# Redesigning a minibinder against a bacterial integrase

The target was a bacterial integrase, possibly a single domain of it.

Target sequence: MTKAETERHLRGIYFEWIRENRDTSEKELSFHGYICHLPNFSAFRFGAARDYQQTAMWVREWNEQLGISS

Starting binder: SEEEDEKKLIREDIRTLTRVLRKLVRKNNSGSEDGDHGGASARIKRLLRYAQRALQKVLDDGDEDALDKAIELLAKLIQMQ

Backbone model:
């Protein structure tokens, strides 16, 4: 996958994941832990940043779009 | 510069992980558990110790593998709460 394809794919996963994880503390850490165990994790591309840093940046952006406080 | 931005992000990660670790330690040290004899409480305390060690290696050596390990351990600990 490209980075752009990874972002789009993970955004879809996050929007489903958050429905069942609204009360989960530390959503960045928890979501990153979740995607690390997906069977297709090795296909994800995060660009130049470390995978956690890029994932955390995307989650912050998506939380703003959803009106969710971290 | 890109290198300074990366180091700033790593320092922010360390601060966040340290805060999370302190919160989890406090949560799991509040009083005695009823008859827990090496079960979930003991496992949680071991993982907290491993996470603290990993963070210390990041602070001492800038070890990015230790940073990744700390992230993994803390995510697992949050899931176990």
């Amino acid at each position: 996958m490209t980075k752009a394809e990874t972002e789009r794919h993970l955004r879809g996963i996050y929007f489903e994941w958050i429905r069942e994880n609204r009360d989960t503390s530390e959503k960045e850490l928890s979501f990153h832990g979740y995607i690390c165990h997906l069977p297709n994790f090795s296909a994800f591309r995060f660009g130049a940043a470390r995978d956690y840093q890029q994932t955390a940046m995307w989650v912050r952006e998506w939380n703003e779009q959803l009106g969710i406080s971290s | 510069s890109e290198e300074e931005d990366e180091k700033k992000l790593i320092r922010e990660d360390i601060r966040t992980l340290t805060r999370v670790l302190r919160k989890l330690v406090r949560k799991n040290n509040s009083g005695s558990e009823d008859g827990d004899h090496g079960g979930a409480s003991a496992r949680i305390k071991r993982l907290l110790r491993y996470a603290q060690r990993a963070l210390q290696k990041v602070l001492d050596d800038g070890d990015e593998d230790a940073l990744d390990k700390a992230i993994e351990l803390l995510a697992k600990l949050i899931q176990m709460q």

All structures and outcomes here were computed from predicted models of the binding interface, not measured.

## Variant 1

Changing arginine 19 to histidine and isoleucine 78 to methionine sent computed binding far down from the starting design, the initial reference. Arg19, on the binder's first helix, had formed a salt bridge with target Glu26, while Ile78, on the third, lay against target Glu26 and Leu29. Histidine is shorter and mostly uncharged, and methionine is more flexible, but the complex could not be modelled reliably enough to separate their effects.

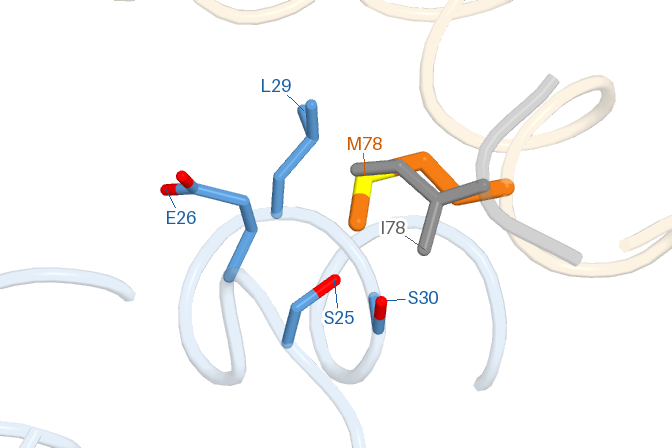
Isoleucine 78 to methionine near target Glu26 and Leu29, with the old side chain gray, the new one orange and target residues blue. The close-ups each come from a single predicted structure, whose polar contacts are dashed; the discussion ignores those that don't recur across predictions.

## Variant 2

With glutamate 6 to isoleucine, isoleucine 10 to leucine and lysine 23 to leucine, the binder was predicted to bind worse. Position 6 stayed clear of the target, and position 10 still grazed target Gln53. Leu23 lost the lysine's light touch on target Glu26, so removing a positive charge near that acid may have contributed.

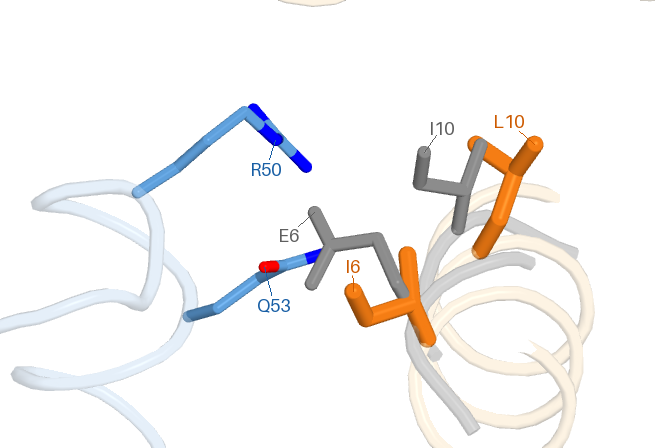
Glutamate 6 to isoleucine and isoleucine 10 to leucine, with target Arg50 and Gln53.

## Variant 3

Computed binding went up with aspartate 13 to glutamate, threonine 16 to leucine and lysine 23 to arginine. Glu13 kept the aspartate's packing on target Tyr52 and hydrogen bond to Gln53, and added packing on Gln53 and a salt bridge to Arg50. Arg23 turned a glancing contact with target Glu26 into packing and a salt bridge, while Leu16 newly brushed target Glu26 and Tyr52.

Longer side chains apparently brought complementary charges within reach, though no edit could be credited alone. This variant became the reference.

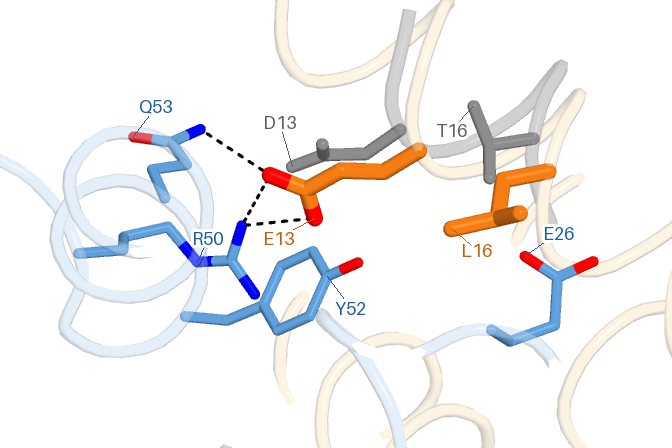
Aspartate 13 to glutamate and threonine 16 to leucine, with target Glu26, Arg50, Tyr52 and Gln53.

## Variant 4

Leucine 9 to aspartate, paired with alanine 75 to valine, was computed to be strongly unfavorable. Leu9 had rested on target Gln53, a contact the short, charged aspartate lost. Val75 kept the alanine's contact with target Leu29 and also reached Gly33. Either lost packing at 9 or crowding at 75 could have been responsible.

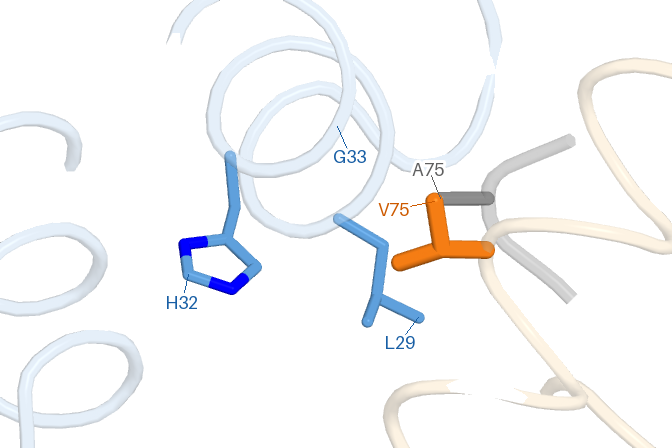
Alanine 75 to valine beside target Leu29, His32 and Gly33.

## Variant 5

The variant carrying glutamate 6 to arginine, lysine 27 to arginine and lysine 57 to valine was predicted to bind better. Position 6 shifted its faint contact from target Gln53 to Ala48 and Arg50, Arg27 began to skim target Ser25, and position 57, on the second helix, stayed out of the interface.

The clearer gains came at unedited positions. Binder Glu13 packed on target Arg50, binder Glu64 formed a salt bridge with it, and binder Leu16 settled onto target Tyr52. That suggested a subtle reseating of the binder, and all three edits passed into the reference.

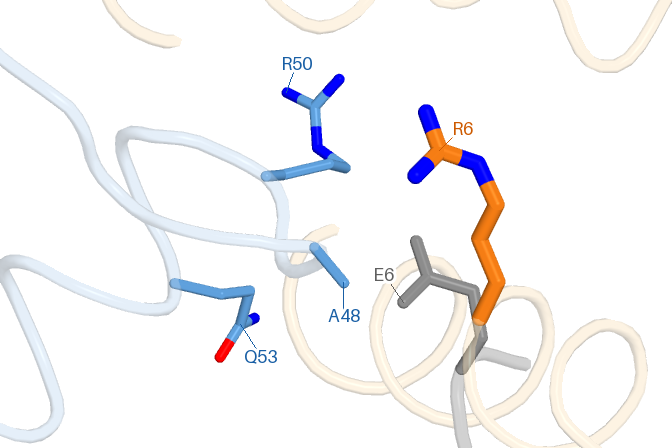
Glutamate 6 to arginine near target Ala48, Arg50 and Gln53.

## Variant 6

Isoleucine 10 to valine, aspartate 60 to arginine and alanine 75 to valine left computed binding about the same. Val10 loosened its hold on target Arg50, position 60 remained out of contact, and Val75 pressed more fully on target Leu29 and Gly33. Other contacts were traded, with binder Leu17 replacing Leu16 on target Tyr52, for example.

The edits were not kept. Since Val75 was tolerated here, Asp9 became the likelier problem in variant 4.

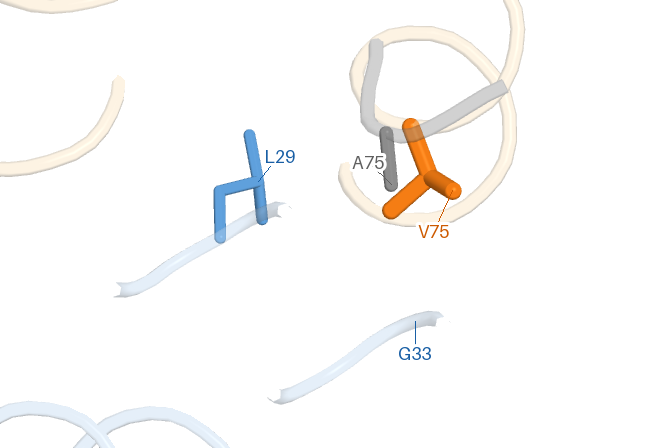
Alanine 75 to valine next to target Leu29 and Gly33.

## Variant 7

Combining glutamate 64 to phenylalanine with isoleucine 78 to threonine gave a binder predicted to bind far worse. No dependable complex emerged. Phenylalanine could not replace the salt bridge from Glu64 to target Arg50, and threonine offered less nonpolar surface to target Glu26 and Leu29, but this pairing could not show which mattered.

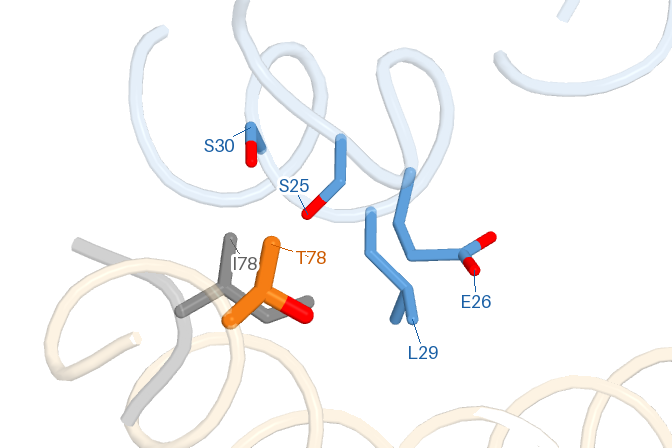
Isoleucine 78 to threonine, with target Ser25, Glu26, Leu29 and Ser30.

## Variant 8

After glutamate 13 to aspartate, leucine 16 to asparagine and leucine 17 to alanine, computed binding went down sharply. The binder's placement became uncertain. In the reference, Glu13 spanned target Arg50, Tyr52 and Gln53, Leu16 covered target Tyr52, and Leu17 met target Leu29. Shortening the acid while stripping nonpolar surface from both leucines probably undercut the first helix's grip.

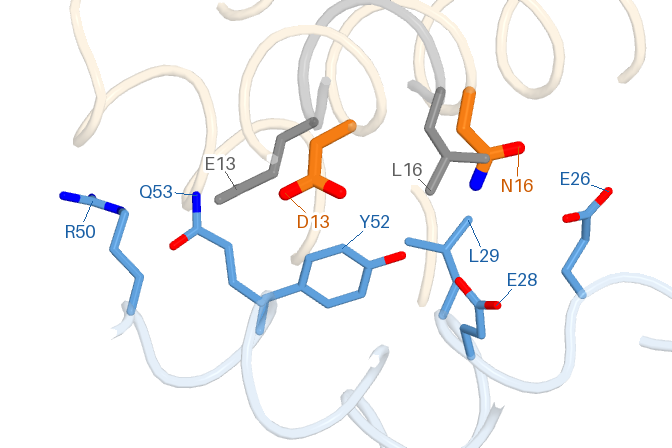
Glutamate 13 to aspartate and leucine 16 to asparagine, with target Leu29, Arg50, Tyr52 and Gln53.

## Variant 9

Arginine 6 to phenylalanine, leucine 67 to histidine and isoleucine 71 to tyrosine were together computed to be highly unfavorable. Arg6 had been peripheral, but Leu67 had leaned on target Arg50 and Ile71 on target Leu29 and Tyr52. Rigid rings may have fitted poorly where these aliphatic side chains sat, although there was no trustworthy model in which to check.

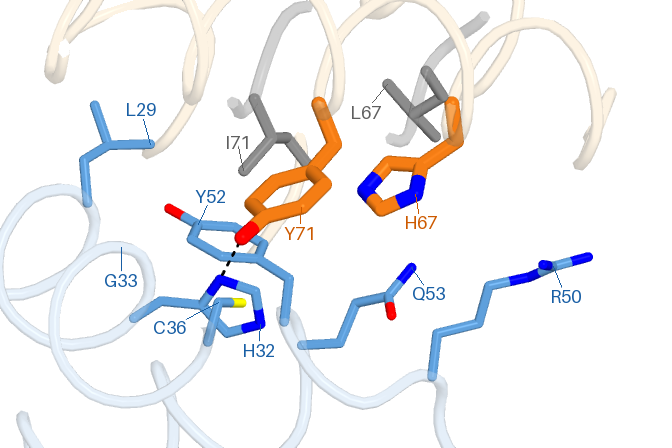
Isoleucine 71 to tyrosine and leucine 67 to histidine, with target Leu29, His32, Arg50 and Tyr52.

## Variant 10

Changing glutamate 13 to arginine, glutamate 64 to glutamine and aspartate 68 to arginine drove computed binding steeply down. Each original acid had formed a salt bridge with target Arg50. The edits replaced that negative cluster with a positive one, so repulsion plausibly explained why no convincing complex was found.

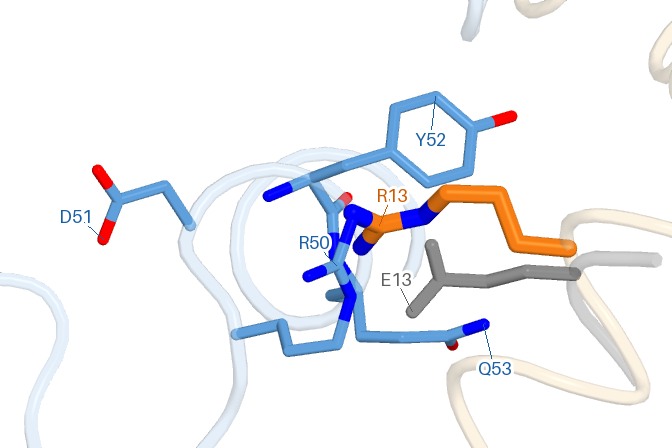
Glutamate 13 to arginine, laid onto the reference's pose, with target Arg50, Asp51, Tyr52 and Gln53.

## Variant 11

With leucine 17 to methionine, valine 20 to arginine and arginine 23 to glycine, the design was predicted to bind much worse. Its orientation was unresolved. Leu17 and Val20 had both contacted target Leu29, an awkward neighbor for a long, charged arginine. Gly23 removed the side chain that paired with target Glu26 and may also have destabilized the helix.

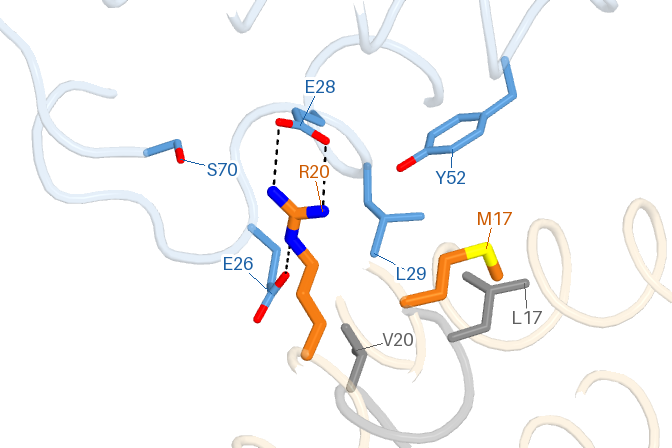
Valine 20 to arginine and leucine 17 to methionine, with target Glu26, Leu29 and Tyr52.

## Variant 12

Computed binding went far down with leucine 16 to valine, leucine 17 to lysine and arginine 27 to leucine. Leu16 had covered target Tyr52 and Leu17 target Leu29, whereas Arg27 had only grazed target Ser25. Placing a lysine charge against that nonpolar patch was a likely cost, though the complex was too uncertain to confirm it.

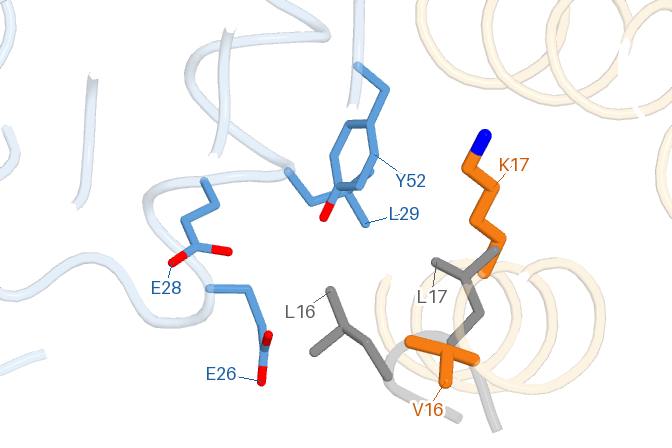
Leucine 16 to valine and leucine 17 to lysine near target Leu29 and Tyr52.

## Variant 13

Arginine 6 to glutamate, leucine 9 to glutamate and isoleucine 71 to valine proved very unfavorable in the computation. No binding mode was well defined. Leu9 had packed on target Gln53 and hydrogen-bonded to it through the backbone, and Ile71 had bridged target Leu29 and Tyr52. As in variant 4, an acid at position 9 accompanied a large drop, again without being tested alone.

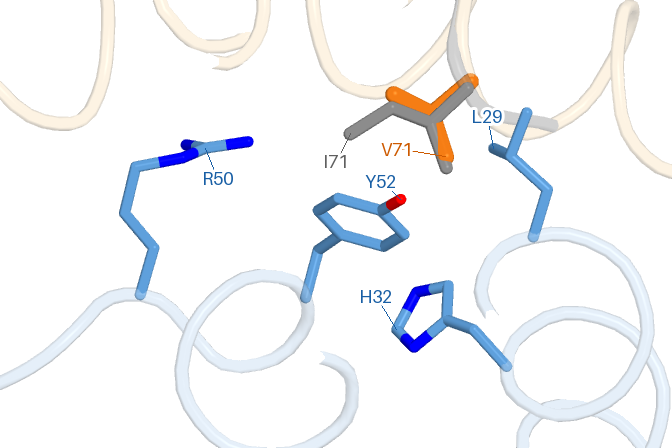
Isoleucine 71 to valine, laid onto the reference's pose, with target Leu29, His32, Arg50 and Tyr52.

## Variant 14

The combination of glutamate 64 to phenylalanine, isoleucine 71 to valine and isoleucine 78 to threonine was predicted to bind far worse. Like variant 7, it gave no reliable structure. It removed the same charge partner for target Arg50 and further trimmed the third helix's surface facing target Leu29 and Tyr52.

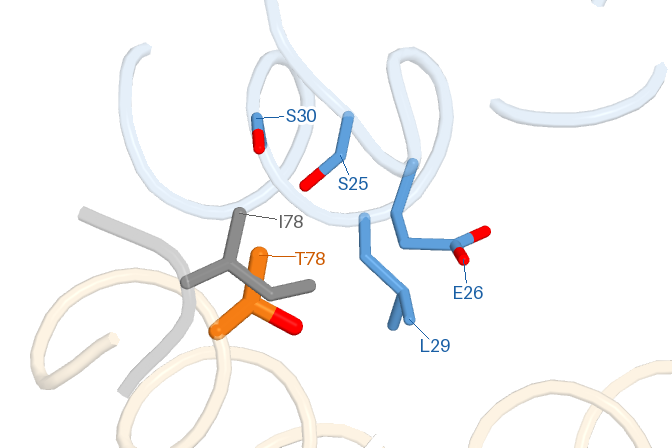
Isoleucine 78 to threonine beside target Glu26, Leu29 and Ser30.

## Variant 15

Glutamate 64 to arginine, isoleucine 71 to glutamate and isoleucine 78 to leucine brought computed binding down heavily. Leu78 preserved the isoleucine's contacts, but Arg64 lost the salt bridge to target Arg50. Glu71 formed its own and stayed on target Tyr52, yet left target Leu29 and sat near the like charge of Asp51. Binder Glu13 and Leu16 also lost packing. A new salt bridge apparently could not offset the surrounding disruption.

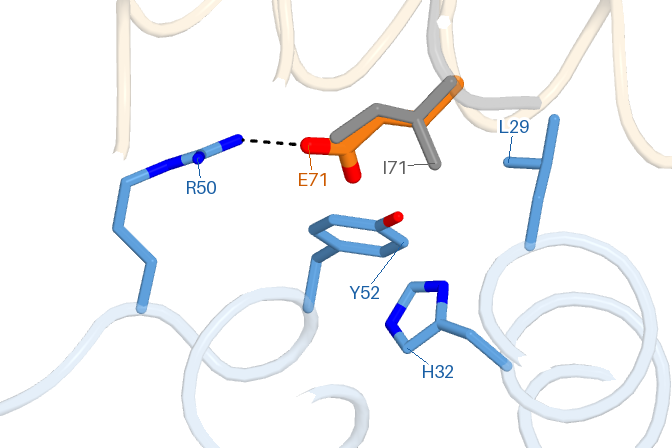
Isoleucine 71 to glutamate among target Leu29, His32, Arg50 and Tyr52.

## Variant 16

With valine 20 to alanine and isoleucine 78 to threonine, the binder was predicted to bind better. Thr78 retained the packing on target Glu26 and Leu29 and added a hydrogen bond to Ser30, which isoleucine's side chain cannot make. Ala20 eased away from target Glu26 and Leu29. Binder Leu17 moved from target Leu29 to Tyr52, and binder Leu24 reached target Glu26, while binder Glu13 loosened from target Gln53.

The smaller residues may have let the helices resettle, and this variant became the reference. It also pointed to Phe64 as the likelier liability in variants 7 and 14, although Thr78 might depend on Ala20.

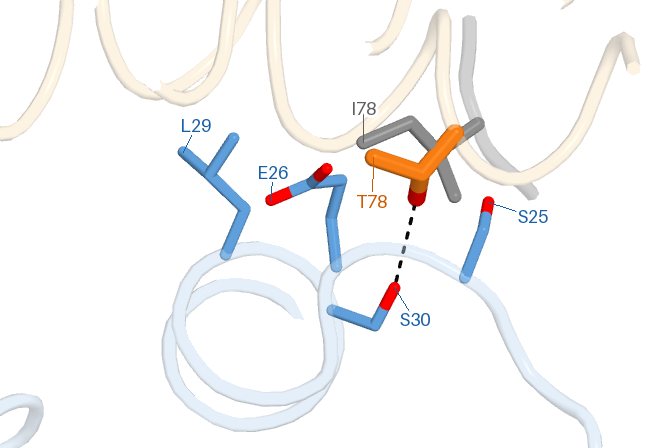
Isoleucine 78 to threonine, with target Glu26, Leu29 and Ser30.

## Variant 17

Glutamate 4 to alanine, arginine 53 to alanine and isoleucine 71 to valine left computed binding essentially unchanged. Binder positions 4 and 53 lay outside the interface, and Val71 packed on target Tyr52 as isoleucine had. Binder Leu9 and Glu13 regained contacts with target Gln53, to no net benefit. Valine thus seemed tolerable at 71 in this background, but the reference stood.

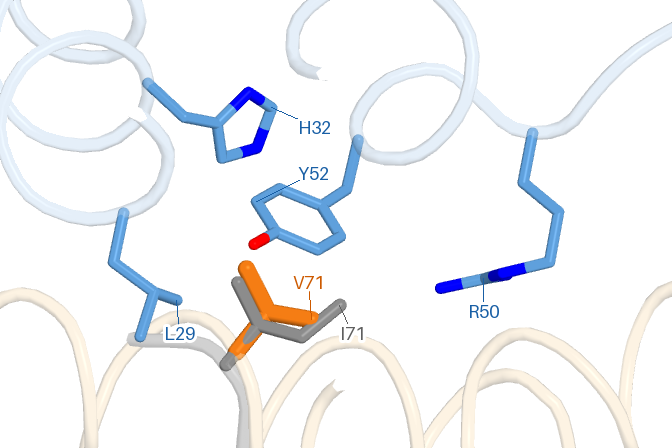
Isoleucine 71 to valine near target Leu29, His32, Arg50 and Tyr52.

## The resulting design

Variant 16 was the best overall, carrying the edits of variants 3, 5 and 16. It was predicted to bind far better than the start, with a confidently modelled interface.

Final binder: SEEEDRKKLIREEIRLLTRALRRLVRRNNSGSEDGDHGGASARIKRLLRYAQRALQVVLDDGDEDALDKAIELLAKLTQMQ

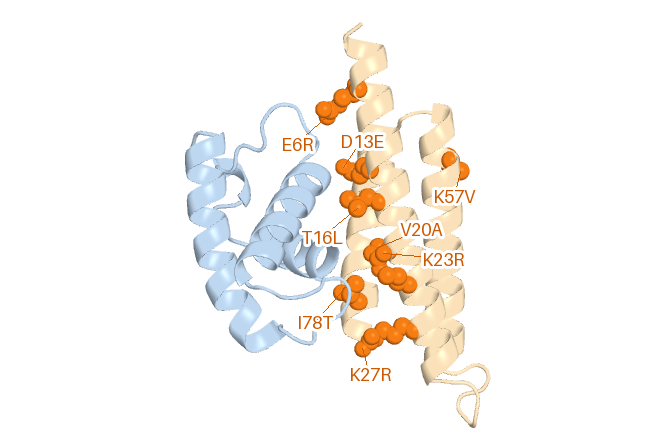
The final complex, with the target pale blue, the binder pale orange and side chains that differ from the start as orange spheres.

## What this target wants

The predictions favored acids around target Arg50, supplied by binder Glu13, Glu64 and Asp68, with Leu67 packing alongside. At target Glu26 they favored the opposite charge, with binder Arg23 forming a salt bridge and Leu24 lying beside it.

Between these charged sites, the models preferred aliphatic side chains: binder Leu17 and isoleucine or valine at 71 on target Tyr52, and binder Leu74 on target Leu29. Small Ala20 worked together with Thr78, which combined packing with a hydrogen bond to target Ser30, a residue also engaged by binder Gln79. At the edges, binder Arg6 hydrogen-bonded to the backbone of target Ala48, and binder Arg27 rested on target Ser25.

Because edits always came in groups, the cautions remain inferences. The predictions argued against neutralizing or reversing the acids facing target Arg50, putting acids at binder position 9, introducing charges at 17, 20 or 71, and placing rings at 67 or 71.